Designing a minibinder against a Clostridioides difficile cell surface protein

The target is a cell surface protein from Clostridioides difficile, possibly a single domain of it: MVGVSPVPVYAIGGESTLSDYIVSRYRATRIGGVDRYQTNKNVIEKFYNGAKEFYITSGDDLVYALVASPLAKNAPVVLVSNKSDKSILSGASKVTAIGISDKSIIEQCLDAVKK

The starting binder: MKLNFDMGNIPKGPNGVYPIFHLKFESEEDFEKLREALAELAEEYIESDDEDSNIFEYRLTIEGVKSRITITREGEYSAIAVIEVLN

This is the structural model for those sequences.
């Protein structure tokens, strides 16, 4: 009926956030992981392939992740913590931290840029 | 404070609508802490036209991006956050 081009439908999140019923009903492709860090990485790899500039924000205190989410219009927003995988930052030309004061996390991110 | 949501990282929706987050928290104290943190970060805190205390609006500028975050309380332990990019 409506004359619009088809677009892929993506369901963001794991089963606890979005059930398999919803994903199947809309014939969506799920993008999710075992936790918020893996989901975040998978979304960035899908929609920001080849990105060289990143924002980073805390995955442990999600106020900054919520307020940083509009920045995704300009560059991917990466969730980080002391234990998170930071390899997506490899080869980045610019990393901007939003609400991160933990110096060990910043150092880990800088190290990941160089790998 | 414990919030549960997945980071969507989708630049904008098909009609210019930005992602909606279903926020889940463990206590009223967690919600109050969320509101206090947002109020501290916001340029202004604007209540809706309705004086209903279940709706909270925050306007922020982070890294040159202006946004409006509208939080609507949906029950004892949940809220919906709607995020709109203003520029």
């Amino acid at each position: 009926m409506v004359g619009v081009s088809p677009v892929p439908v993506y369901a963001i999140g794991g089963e606890s956030t979005l059930s398999d019923y919803i994903v199947s009903r809309y014939r969506a492709t799920r993008i999710g992981g075992v936790d918020r860090y893996q989901t975040n990485k998978n979304v960035i790899e899908k929609f920001y392939n080849g990105a060289k500039e990143f924002y980073i924000t805390s995955g442990d205190d999600l106020v900054y992740a919520l307020v940083a989410s509009p920045l995704a219009k300009n560059a991917p927003v990466v969730l980080v913590s002391n234990k998170s995988d930071k390899s997506i930052l490899s080869g980045a030309s610019k990393v901007t931290a939003i609400g991160i004061s933990d110096k060990s996390i910043i150092e880990q991110c800088l190290d990941a840029v160089k790998k | 404070m414990k919030l549960n949501f997945d980071m969507g990282n989708i630049p904008k929706g098909p009609n210019g609508v930005y992602p909606i987050f279903h926020l889940k928290f463990e206590s009223e104290e967690d919600f109050e802490k969320l509101r206090e943190a947002l109020a501290e970060l916001a340029e202004e805190y604007i209540e809706s036209d309705d004086e209903d205390s279940n709706i909270f609006e925050y306007r922020l500028t982070i890294e040159g991006v202006k946004s409006r975050i509208t939080i609507t309380r949906e029950g004892e332990y949940s809220a919906i956050a709607v995020i709109e990019v203003l520029n």

All structures and outcomes here are model-based predictions, untested by experiment.

Problem: The first trial swaps binder residues N to Y at position 9, K to E at 12, L to F at 60 and I to V at 62. N9 hydrogen-bonds to target Y48 and V77, K12 has no stable contact, L60 touches target V67, and I62 meets target L71 and I98. How does binding strength respond?

Solution: Predicted binding strength increases, making this the incumbent, the best design so far. Y9 lies against target S69, A72 and K73, while F60 and V62 keep their predecessors' partners. Larger aromatic side chains may cover more surface, but no swap is isolated.

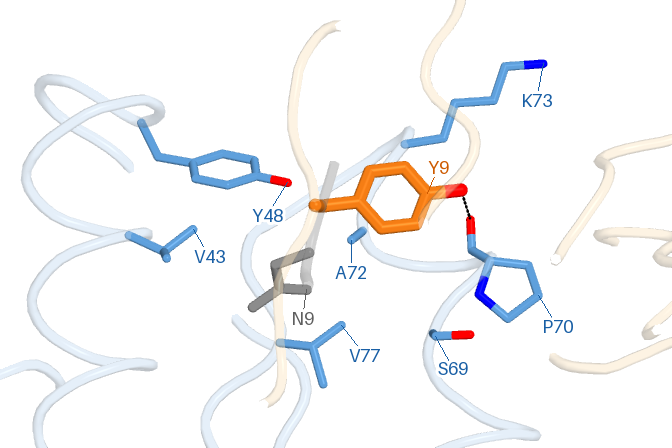
N to Y at position 9, with the old side chain gray, the new one orange, and target residues including Y48, S69, A72 and K73 blue. Each close-up shows one of several predicted models, with close polar atoms joined by dashes; a bond that most other predictions lack is treated as absent in the text.

Problem: Next come F to Y at position 5, P to V at 11 and I to M at 69. The old residues touch target R36 and L62, F47, and L66, respectively. Is the effect on affinity positive, negative or null?

Solution: Positive, by prediction, and all three carry forward. The binder shifts, Y5 hydrogen-bonds to the backbone of target D61, L62 and V63, and M69 adds target V67. V11 pairs backbones with target Y10, plausibly because valine has the amide hydrogen that proline lacks.

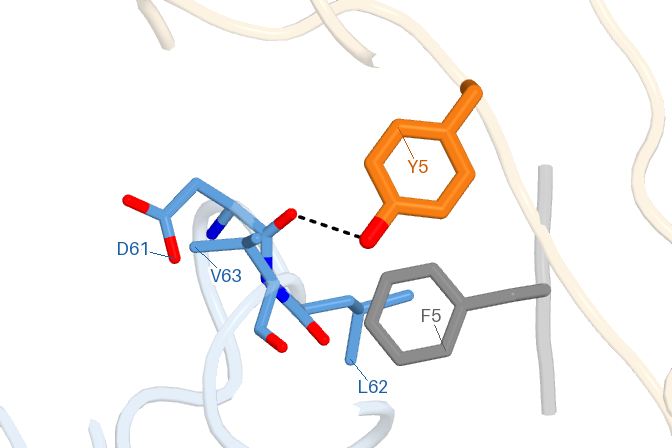
F to Y at position 5 near target D61, L62 and V63, with the old binder laid onto the new pose.

Problem: This trial swaps E to D at position 43 and F to Y at 56, neither of which has a lasting target contact. Where does the variant land relative to the incumbent?

Solution: About on par in the prediction, so the incumbent stays. The new residues also make no lasting contact, which probably explains the indifference.

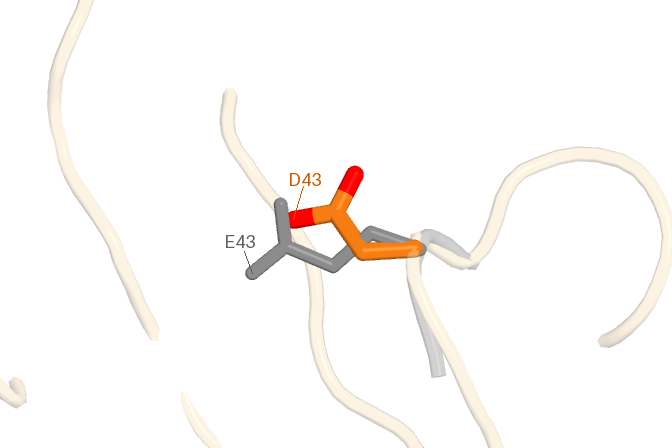
E to D at position 43, with no target residue close enough to draw.

Problem: Take I to M at position 10, K to L at 24 and E to W at 63. I10 nestles against target A11, L18 and Y26, K24 against target T17, and E63 against target L71 and I98. Would these swaps hurt how the binder sticks?

Solution: Yes, they are predicted to hurt and are dropped. M10 and L24 keep the same partners, while W63 trades target I98 for T96 and binder V62 also loses I98. The bulky tryptophan may disturb that patch, though the contacts change little.

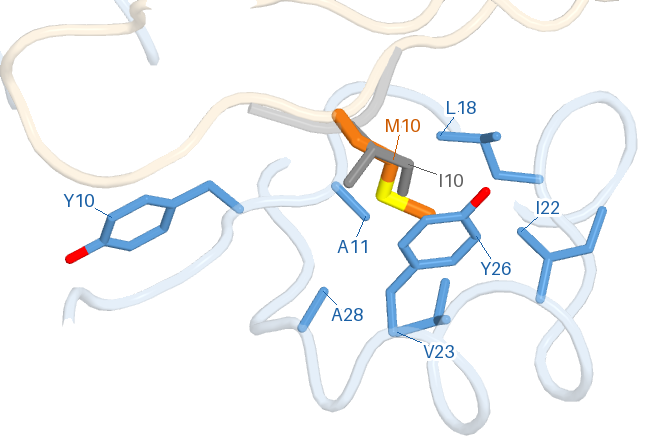
I to M at position 10, among target residues including A11, L18 and Y26.

Problem: Binder P19 has no regular target contact, and A37 only grazes target V63. What happens to affinity with P to L at position 19 and A to K at 37?

Solution: Predicted affinity falls, so the incumbent stands. L19 reaches target S69 and K37 rests on V63, but binder Y5 loses its hydrogen bonds to target L62 and V63. The pair may unsettle that loop in this setting.

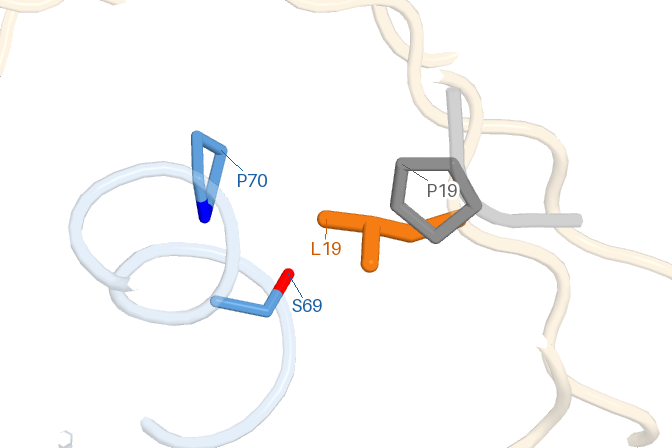
P to L at position 19, beside target S69 and P70.

Problem: In the binder's helix, L34 brushes target V63 and L38 sits against it. Does swapping L to R at position 34 and L to F at 38 undermine what the incumbent does well?

Solution: Yes, predicted binding is far weaker, and both are discarded. R34 meets target L62, F38 spans target V63, L66 and V67, and binder Y5 again loses hydrogen bonds. A charge and extra bulk may fit poorly against this hydrophobic patch.

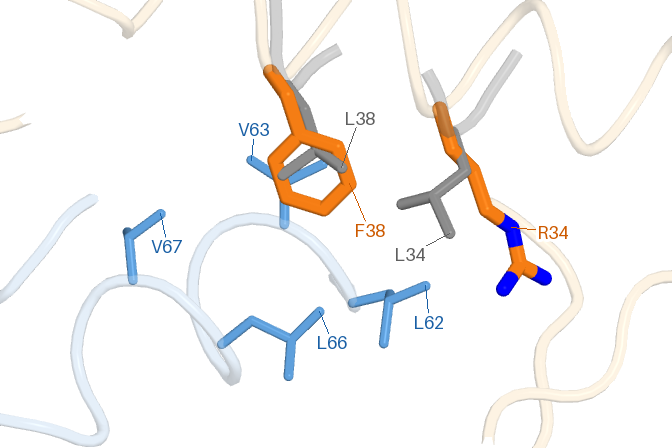
L to R at position 34 and L to F at 38, near target L62, V63, L66 and V67.

Problem: The swaps are Y to F at position 9, I to H at 20, L to V at 38 and E to S at 63. Y9 now pairs backbones with target I12, while the others touch target Y26, V63, and L71 and I98, respectively. What is the impact on binding strength?

Solution: Computed binding strength drops sharply, leaving the incumbent in place. F9 and V38 keep their partners, but H20 hardly reaches target Y26 and S63 loses target I98. Thinner packing at several sites may add up.

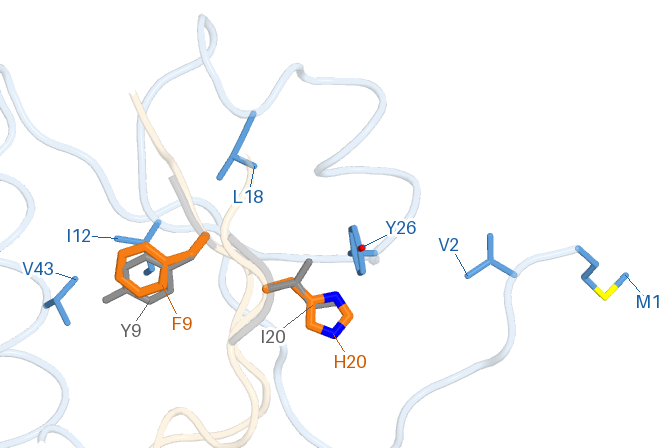
Y to F at position 9 and I to H at 20, with target residues including I12, L18 and Y26.

Problem: Consider Y to F at position 5, P to L at 19 and M to I at 69. Y5 hydrogen-bonds to target D61 through V63, P19 has no regular partner, and M69 touches target L66 and V67. Is the effect positive, negative or null?

Solution: Roughly null in the model, so nothing is kept. F5 touches target R36 and L62 and bonds to R36 through its backbone, L19 meets target S69, and I69 keeps both partners. The tyrosine hydroxyl at position 5 seems dispensable here.

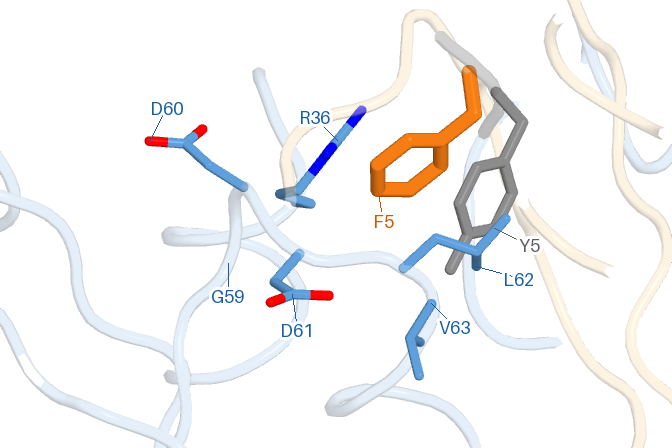
Y to F at position 5, near target R36, D61, L62 and V63.

Problem: This trial makes L to S at position 3, D to G at 6 and L to V at 41. L3 touches target V63, D6 meets target T17 and forms a salt bridge with R36, and L41 lies on target V63 and Y64. Where does the variant land?

Solution: About level with the incumbent in predicted binding, so it is not adopted. S3 meets target D60, V41 meets V67, and G6 loses the salt bridge. New contacts between binder Y5 and target R36 may compensate.

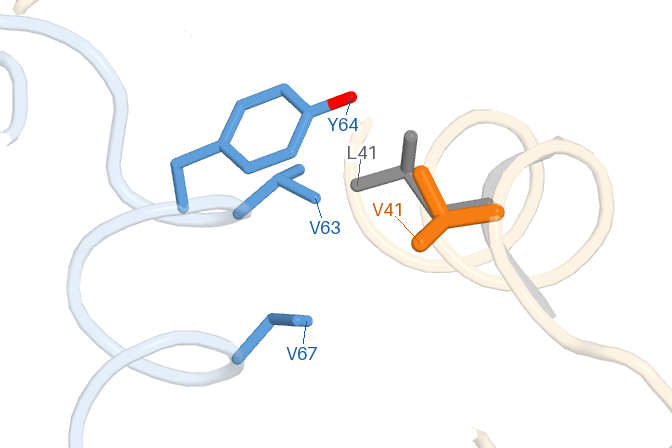
L to V at position 41, beside target V63, Y64 and V67.

Problem: Would Y to I at position 5, P to L at 19 and H to F at 22 hurt binding? Y5 bonds to the target's D61 to V63 backbone, P19 lacks a regular partner, and H22 touches target L18 and I22.

Solution: No, they are expected to help, and they form the new incumbent. I5 and L19 only skim target L62 and S69, whereas F22 covers target L18, I22 and Y26. A nonpolar ring on that hydrophobic patch is the likeliest, though unisolated, cause.

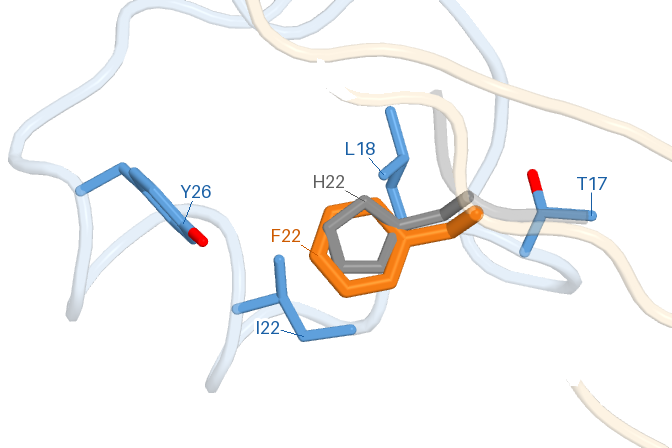
H to F at position 22, beside target T17, L18, I22 and Y26.

Problem: The swaps are I to V at position 5, I to Q at 10, L to N at 34 and F to Y at 60. I5 grazes target L62, I10 sits on target A11, L18 and Y26, L34 brushes target V63 and L66, and F60 touches target V67. What happens to affinity?

Solution: Predicted affinity falls steeply, and the set is dropped. The binder shifts and Q10 loses its hold, although V5 touches target L62, N34 touches V63 and Y60 hydrogen-bonds to V67's backbone. Polar glutamine probably suits position 10's greasy site poorly.

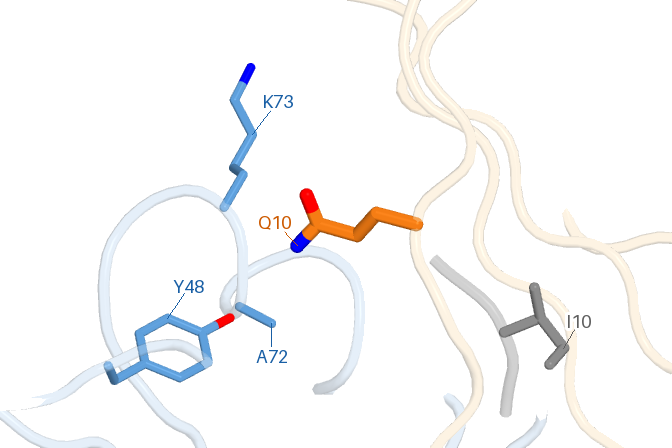
I to Q at position 10, with target Y48, A72 and K73 and the old binder laid onto the new pose.

Problem: Binder Y9 pairs with target I12, and V62 contacts target L71 and I98. Do Y to F at position 9 and V to I at 62 undermine the incumbent?

Solution: Yes, severely according to the prediction, so neither stays. The binder shifts, F9 leaves target I12 for V9 and A11, and I62 adds target V67. Both trials with F9 fare badly, hinting that the hydroxyl matters, but the contacts do not show why.

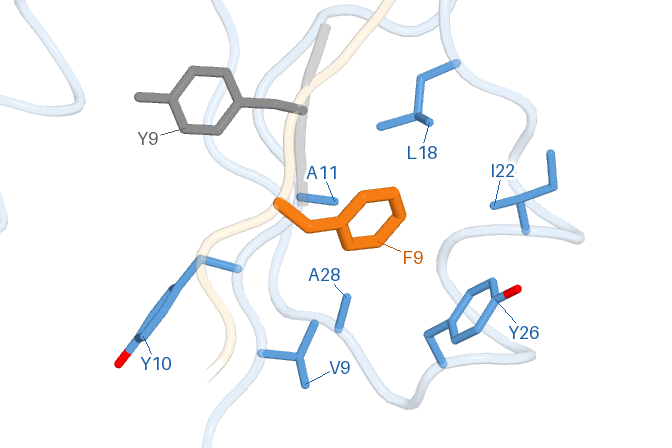
Y to F at position 9, near target residues including V9, Y10 and A11.

Problem: Binder I5 skims target L62, and A37 touches target V63. Identify the impact of I to F at position 5 and A to K at 37.

Solution: Modelled binding strength increases, giving a new incumbent. F5 covers target L62 and V63, while K37 lies along V63 and hydrogen-bonds to target Y64. Since K37 was earlier part of a losing pair, any benefit probably depends on its surroundings.

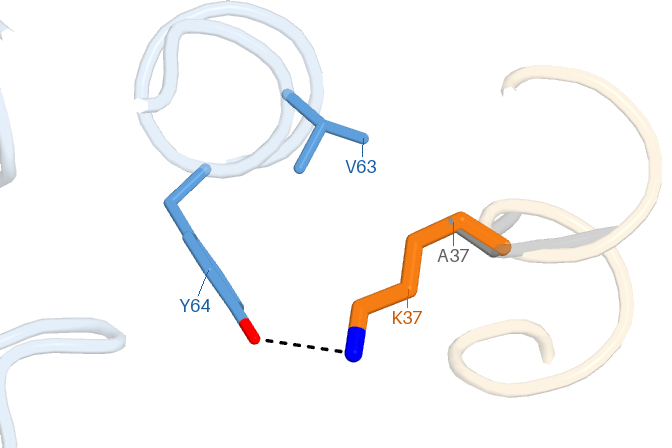
A to K at position 37, beside target V63 and Y64.

Problem: Now come F to W at position 5, M to Q at 7, I to V at 10 and E to K at 12. F5 touches target L62 and V63; M7, target L62, A65 and L66; I10, target A11, L18 and Y26; and E12, lightly, target S5 and V7 to V9. Is the effect positive, negative or null?

Solution: Strongly negative in the model, so the incumbent stays. The binder shifts: W5 reaches target R36, L62, A65 and L79, Q7 moves to target T17 and L18, and V10 and K12 make only faint contact. Losing the hydrophobic anchors at 7 and 10 may dislodge the strand.

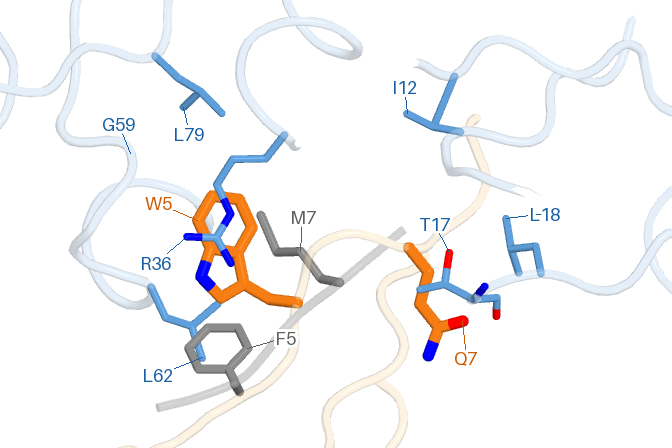
F to W at position 5 and M to Q at 7, with target residues including T17, L18, R36 and L62.

Problem: This trial swaps Y to D at position 9, V to P at 11, N to G at 15 and I to D at 46. Y9 and V11 pair backbones with target I12 and Y10, N15 touches target K73, and I46 has no stable contact. Where does the variant land?

Solution: Far below the incumbent in predicted binding, and it is set aside. The binder shifts, and none of the new residues holds the target. Proline cannot donate a backbone hydrogen bond, so broken strand pairing probably contributes.

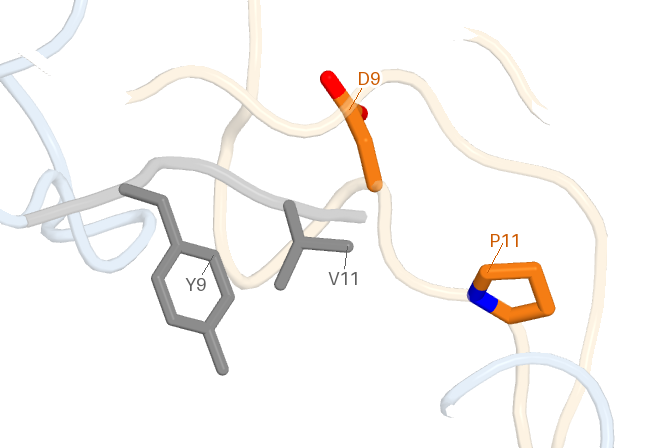
Y to D at position 9 and V to P at 11, with the old binder laid onto the new pose and no target residue close enough to draw.

Problem: Binder F5 covers target L62 and V63, and G8's backbone hydrogen-bonds to target T17. Would F to I at position 5 and G to Q at 8 hurt?

Solution: Yes, they are predicted to hurt badly, and both are dropped. I5 keeps only target L62, Q8 pairs with target I12, and the shifted binder loses M7's contacts with target L62 and A65. An earlier incumbent tolerated I5, so suspicion falls more on adding a side chain at position 8.

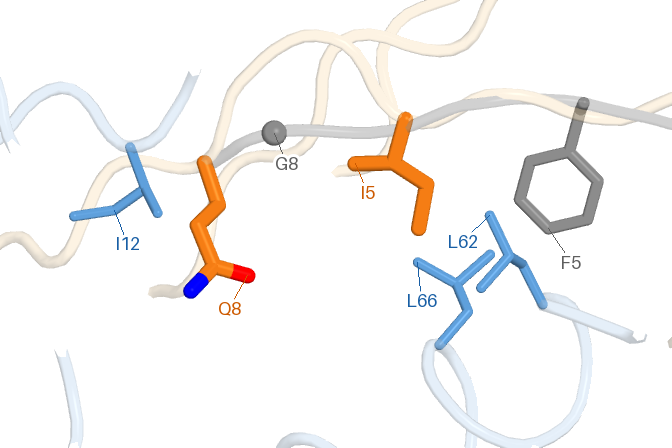
F to I at position 5 and G to Q at 8, near target I12, L62 and L66, with the old binder laid onto the new pose.

The best design overall, predicted to bind far better than the start, comes from the thirteenth trial: MKLNFDMGYIVEGPNGVYLIFFLKFESEEDFEKLREKLAELAEEYIESDDEDSNIFEYRFTVEGVKSRMTITREGEYSAIAVIEVLN

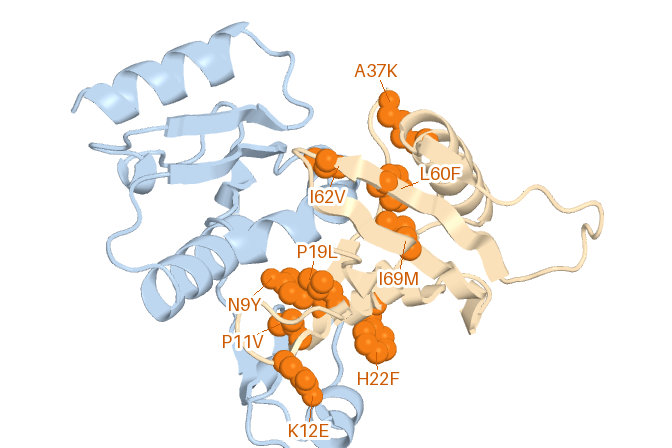
The final complex, with the target pale blue, the binder pale orange and side chains that differ from the start as orange spheres.

The predictions favor a binder strand that pairs with target Y10 and I12, with glycine at position 8, tyrosine at 9 and valine rather than proline at 11. They favor hydrophobic binder residues I10, I20 and F22 over the patch formed by target A11, L18, I22 and Y26.

Along the target helix from L62 to K73, the favored binder offers nonpolar F5, M7, F21, L34, L38, F60, V62, M69 and I83, with K37 bonding to target Y64 and E63 lying against target L71 and I98. Conservative swaps at binder positions 43 and 56 appear neutral, and D6's salt bridge seems replaceable.

The predictions argue against polar residues at binder positions 7, 10 and 34, resizing L38, or replacing G8 or Y9. Because every trial combines swaps, these remain inferences about individual positions.